Engineer: The target is a response regulatory domain-containing protein from Alphaproteobacteria: MSHILIIEDDPFVAITIEDILREQGASSVSIAASQTEAVDAALVQRPDLITSDVRLADGSGPLAVRAIHEKLGPIPVIFITGTPAECSPRAPEDIILAKPLDHKAMAIAFRQATGQGCE

The starting design is a 94-residue minibinder: GKVERELEKLIKKIEKIIRELKKKIKKGYKDYEGLSKKERERHERNVRIYDRLQKLLIKARDQLSRERQFGPLPQGQANVAAMQKELAELKAQQ

In silico complex, binder last:
């Protein structure tokens, strides 16, 4: 039903995010470890939600998200960062979560971003 | 077509192996400090295979999208065979 793009270069963090999102109903994921891979993955299969680290070893999560939005239009985003104040993209609807990642906070953010309520 | 169906099967196989590796990687990460040298080497190999499978999955999805939109493509069968070979090589390392 929903396809998620996870932009994260740490495999364990990416697996943790995927597991939480699948528990919440995500149907499929793409995992990209760089800015270039993230844009390519999004073009291959448009995501319904993006989760993104802010700093990547090879690139920037916020720049990847901007490029994706420019090509595909608006897609909800959850940024995950060790320093939330440093998140450069400032769309008011962007959700920002702190590291270390809290399972409950991620589940809430996912439901908020996708419009899924508890009912 | 035939190439589309082979790609759909390939994608499902890749996803299954990724799910299996995720379990091993999570367990190895949780227990990392207690792992022997040999066990740590196995864990790191599983992570490398996982990363390569994630990239292969994107390639397979891209090829499937192209086959559905523009197919049959001239190199479609050759591309699928190359991806199947890469999967087999990664499974042998597992």

How does it sit?

Analyst: All structures and binding effects here come from computation rather than measurement. On the binder's first helix, K22, I25 and K26 rest against target I15, and Y29 against target F12. Both lysines form salt bridges with target D19, and K22 also with E18. The binder's second helix runs across target P11, I31, E37 and V44.

Engineer: What does K55→Y do on that second helix?

Analyst: Predicted binding is far weaker. Lysine forms a salt bridge with target E37, whereas the tyrosine variant has no reliable pose. Losing the positive charge may be the cause.

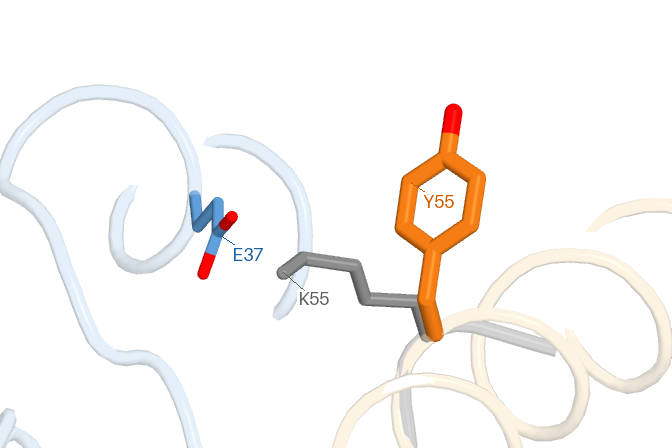
K55→Y overlaid on the parent pose near target E37, with the old side chain gray, the new one orange and target residues blue. Throughout, dashed lines are the polar contacts of just the one model drawn; some don't hold up in repeat predictions, and the text doesn't count them.

Engineer: And I58→Y, a turn further along?

Analyst: It underperforms badly in silico. Isoleucine only grazes target I31, A41 and V44, and with tyrosine the binder's placement is uncertain. The ring may be too bulky for that space.

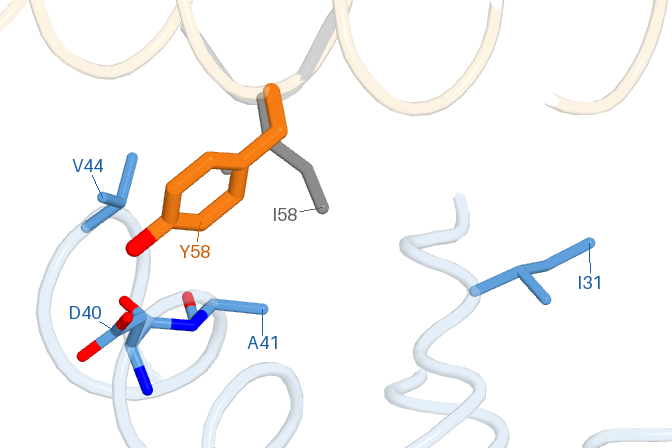
I58→Y overlaid on the parent pose, with target I31, D40, A41 and V44.

Engineer: What about R61→I?

Analyst: That is a large predicted loss. Arginine hydrogen-bonds to S30 and the backbone of V29 on a target strand. An isoleucine side chain cannot do this, which may explain why no dependable pose emerges.

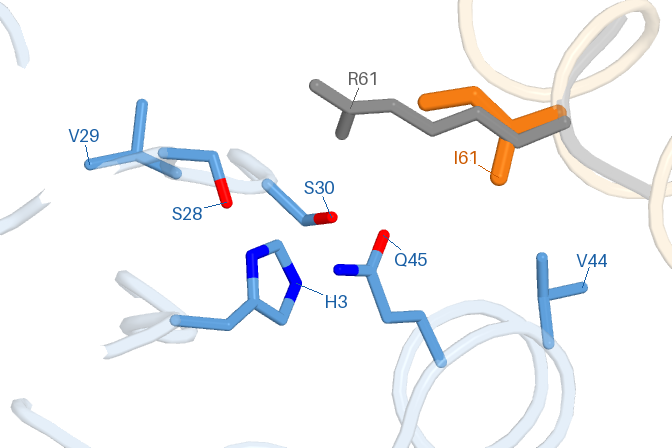
R61→I overlaid on the parent pose, with target residues including V29 and S30.

Engineer: How does Y29→R fare on the first helix?

Analyst: Predicted binding is essentially unchanged, so tyrosine stays. Arginine lies against target F12 as tyrosine does, suggesting that its long chain and flat tip can substitute for a ring.

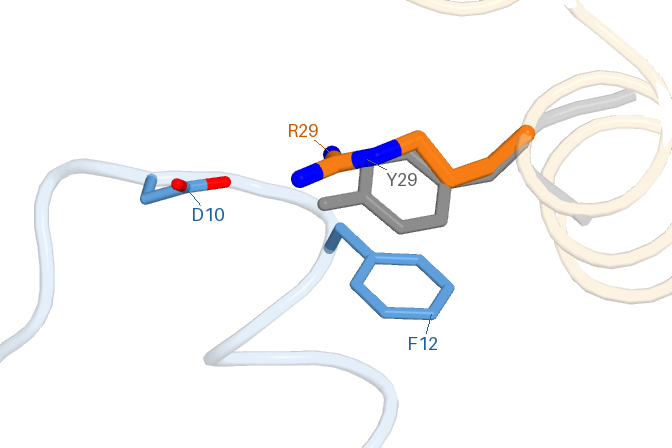
Y29→R with target D10 and F12.

Engineer: What happens with K55→L?

Analyst: It is expected to hurt greatly. Leucine cannot keep the salt bridge to target E37, and the complex is poorly defined. As with tyrosine, the missing charge is a likely reason.

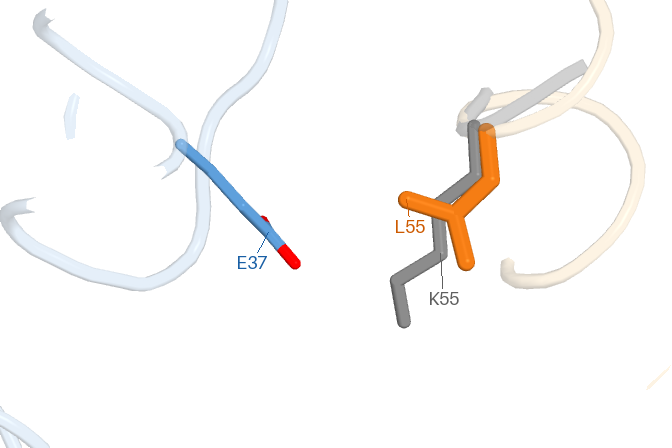
K55→L overlaid on the parent pose beside target E37.

Engineer: And S65→E, late in the second helix?

Analyst: Predicted binding is reduced. Serine has no consistent contact with the target, and the glutamate variant cannot be placed reliably, so the contacts do not explain this result.

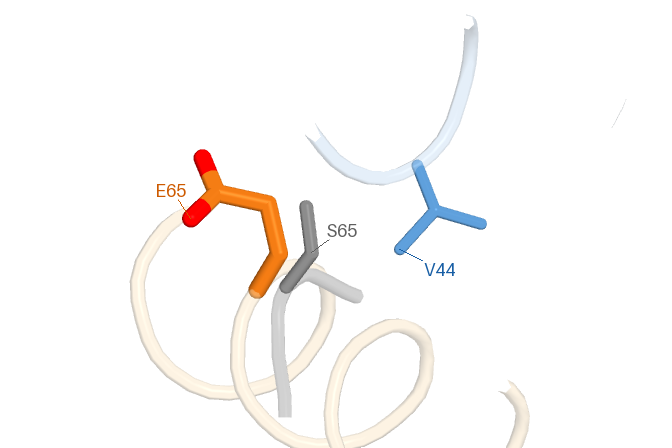
S65→E with target V44.

Engineer: What does Y29→I give?

Analyst: A large predicted loss. Tyrosine's contact with target F12 gives way to an uncertain pose. Isoleucine is hydrophobic, but perhaps too short to reach that ring well.

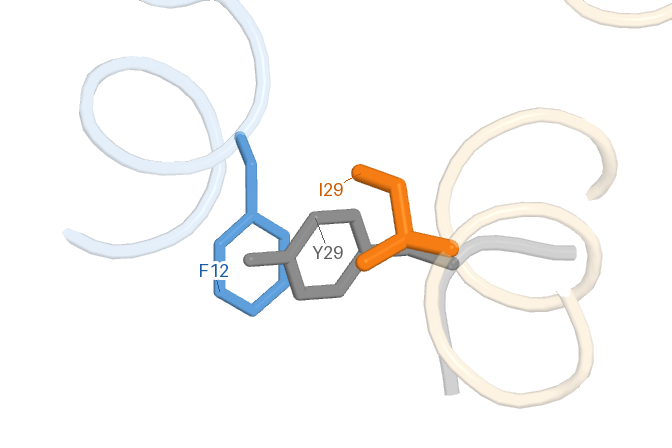
Y29→I beside target F12.

Engineer: How about I25→R?

Analyst: Predicted binding is much weaker. Isoleucine makes a nonpolar contact with target I15, while the arginine variant has no clear placement. A long, charged side chain probably suits this patch poorly.

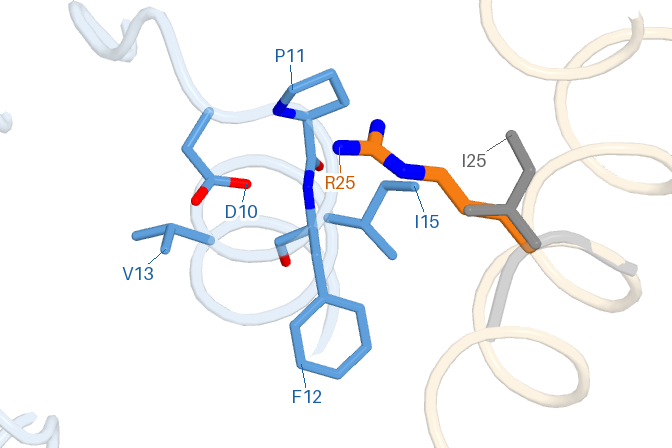
I25→R overlaid on the parent pose, with target residues including P11, F12 and I15.

Engineer: And Y29→L?

Analyst: It underperforms by a wide margin in silico. No trustworthy pose shows leucine taking over the contact with target F12. Given the isoleucine and arginine results, reach or shape seems to matter more than hydrophobicity.

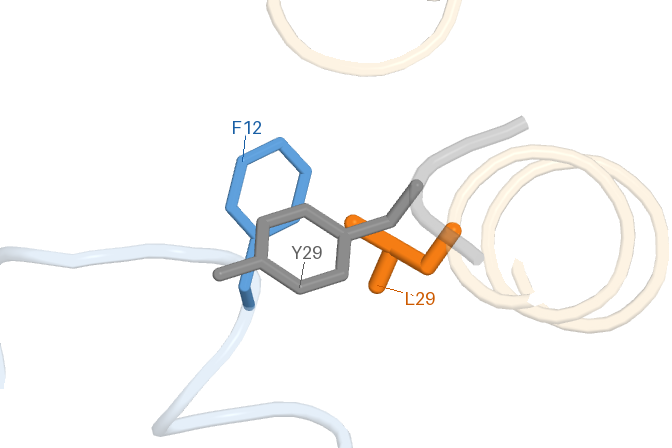
Y29→L beside target F12.

Engineer: What about V47→G in the second helix?

Analyst: Predicted binding is stronger, and this variant becomes the parent sequence. Valine sits against target P11, which glycine only brushes. Removing the side chain might let the helix settle better, though the contacts alone do not explain the gain.

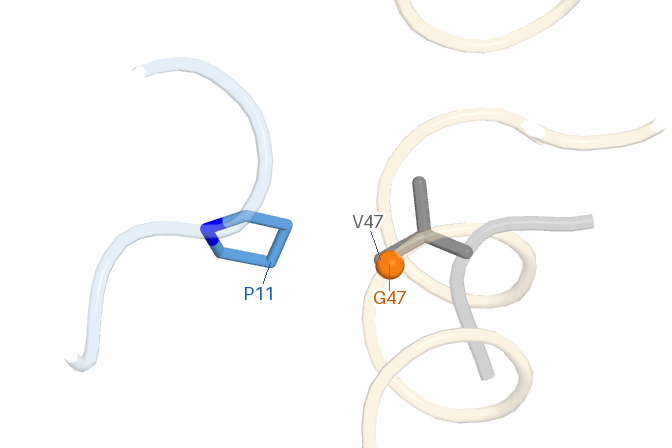
V47→G beside target P11.

Engineer: With G47 in place, what does Q54→L do?

Analyst: It is expected to hurt severely. Glutamine rests on I31 in a target strand, and the leucine variant lacks a credible pose. Leucine should suit such a nonpolar neighbour, so the cause is unclear.

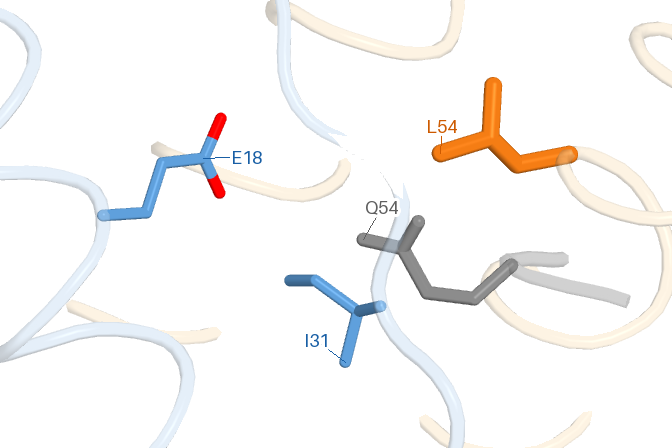
Q54→L overlaid on the parent pose, with target E18 and I31.

Engineer: And D51→M, a turn earlier?

Analyst: It outperforms the parent sequence in silico and is carried forward. Aspartate hardly reaches target P11, whereas methionine nestles against P11 and the target's loop residues D9 and A33. Added packing and one less negative charge near an acidic surface may both help, even though binder R61 loses its hydrogen bond to the backbone of target V29.

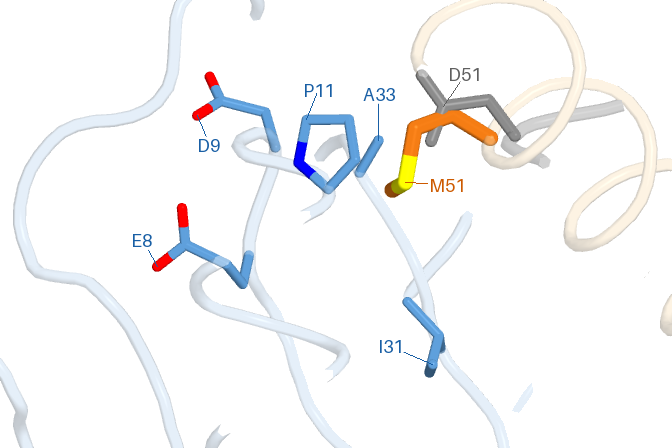
D51→M with target E8, D9, P11, I31 and A33.

Engineer: How does Q54→L fare now that M51 is present?

Analyst: Predicted binding is about the same, so glutamine remains. Leucine keeps the contact with target I31, and binder I58 gains contacts with target A32 and D40. Only D51→M separates this from the earlier leucine variant, so a mutation's predicted cost can depend on its neighbours.

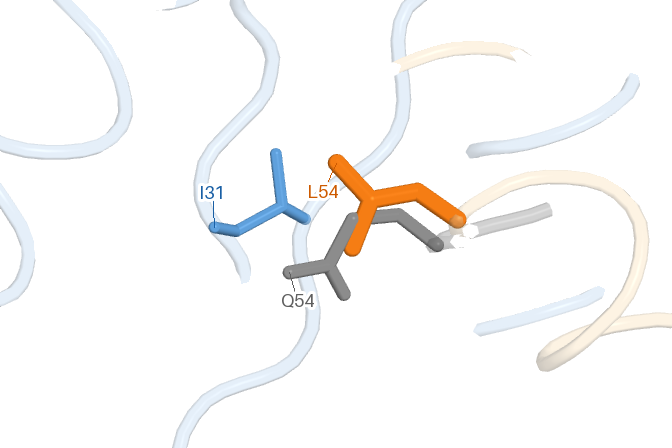
Q54→L beside target I31.

Engineer: What about K22→M on the first helix?

Analyst: Predicted binding is weaker. Methionine touches target I15 and E18 but gives up the salt bridges to E18 and D19. Elsewhere, binder Y50, I58 and R61 gain contacts, while M51 loses its packing against target D9, and K55 against target E37. The lost charge pairing probably contributes to the net loss.

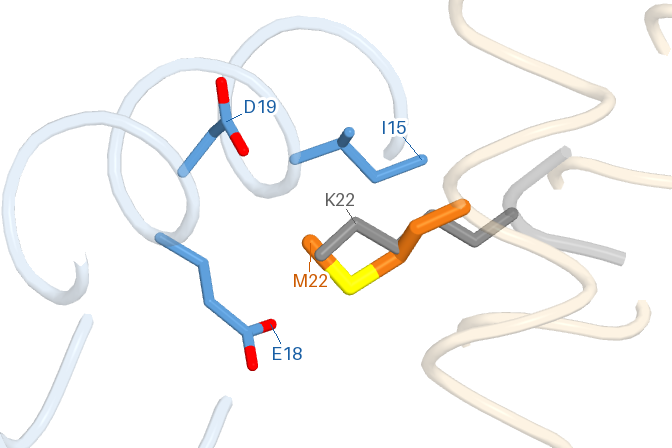
K22→M with target I15, E18 and D19.

Engineer: And K55→R?

Analyst: It performs about level in silico, and lysine stays. Both side chains lie against target E37 and form a salt bridge with it, supporting the idea that this position needs positive charge.

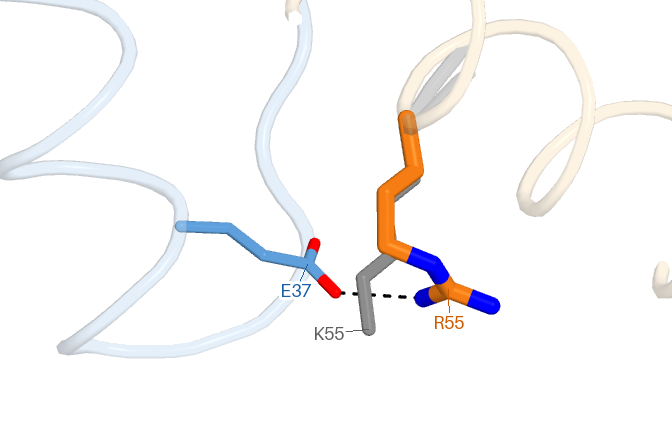
K55→R beside target E37.

Engineer: What does D62→V do on the second helix?

Analyst: It brings a predicted gain and joins the parent sequence. Valine keeps aspartate's contact with target V44 and adds D40, while binder I58 now packs against target A32, E37 and D40. Removing a negative charge plausibly lets the binder sit closer to this acidic helix.

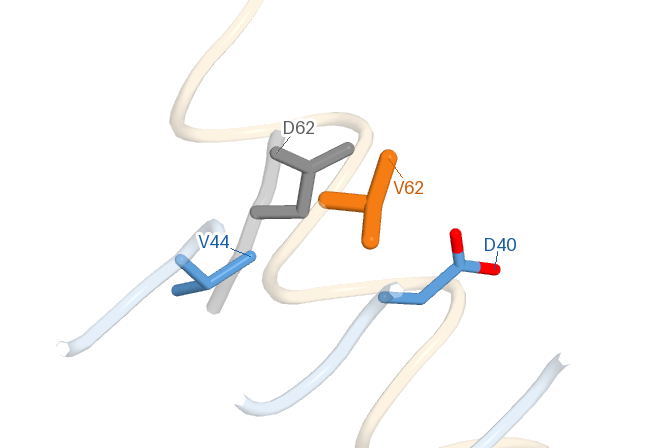
D62→V with target D40 and V44.

Engineer: How about Q54→S?

Analyst: Predicted binding is sharply reduced. Serine scarcely reaches target I31, where glutamine makes firm contact. Side-chain length appears important, although leucine's mixed results show that length alone is not enough.

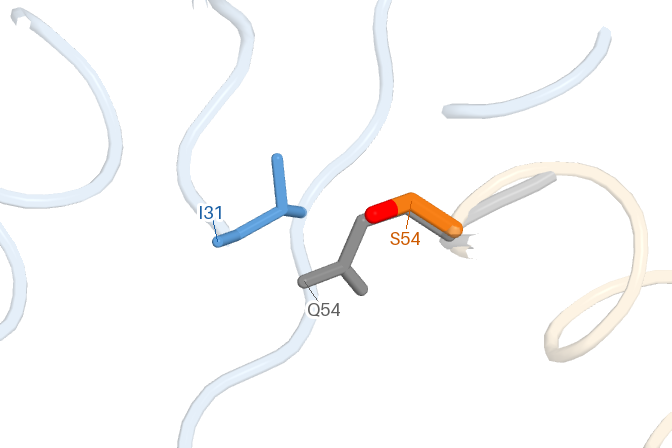
Q54→S beside target I31.

Engineer: And Y29→M?

Analyst: There is no clear predicted change, so tyrosine is kept. Methionine preserves the contact with target F12, consistent with a need for reach. Binder E44 also meets F12 and binder K26 packs against target D19, but binder K22 comes near the like-charged target R22.

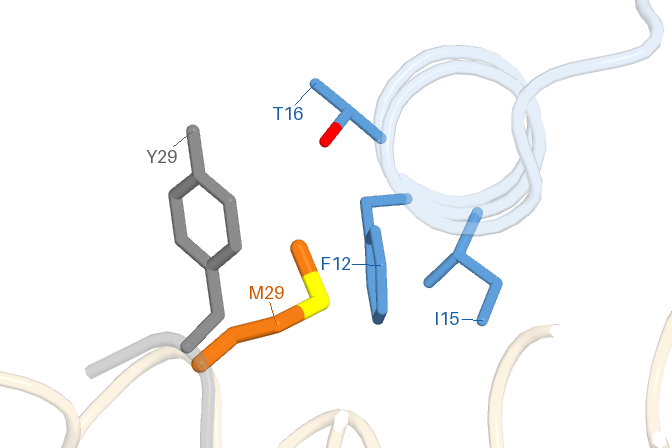
Y29→M with target F12, I15 and T16.

Engineer: Which design comes out best overall?

Analyst: The one combining V47→G, D51→M and D62→V, with a confidently modelled interface and far stronger predicted binding than the start: GKVERELEKLIKKIEKIIRELKKKIKKGYKDYEGLSKKERERHERNGRIYMRLQKLLIKARVQLSRERQFGPLPQGQANVAAMQKELAELKAQQ

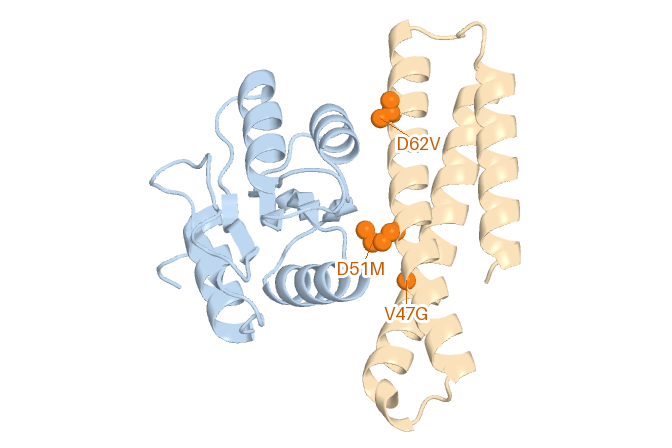
The final complex, with the target pale blue, the binder pale orange and side chains that differ from the start as orange spheres.

Engineer: What does this target want from a binder?

Analyst: On the binder's first helix, the predictions favor nonpolar I25 against target I15, with positive K22 pairing with target E18 and D19. Binder K26 also pairs with D19, though no variant tests it. Against target F12, position 29 accepts tyrosine, arginine or methionine, while isoleucine and leucine are disfavored.

On the second helix, they favor glycine over valine at 47, methionine at 51 against target D9 and P11, and glutamine at 54 against target I31. Further along, they favor a positive residue at 55 near target E37, and compact hydrophobic side chains at 58 and 62 beside target D40. Arginine at 61 beats isoleucine in the starting design, although its hydrogen bonds are absent from the final model.

The predictions argue against acidic residues at 51, 62 and 65, removing the charge at 22 or 55, arginine at 25, a side chain as short as serine at 54, and a bulky ring at 58.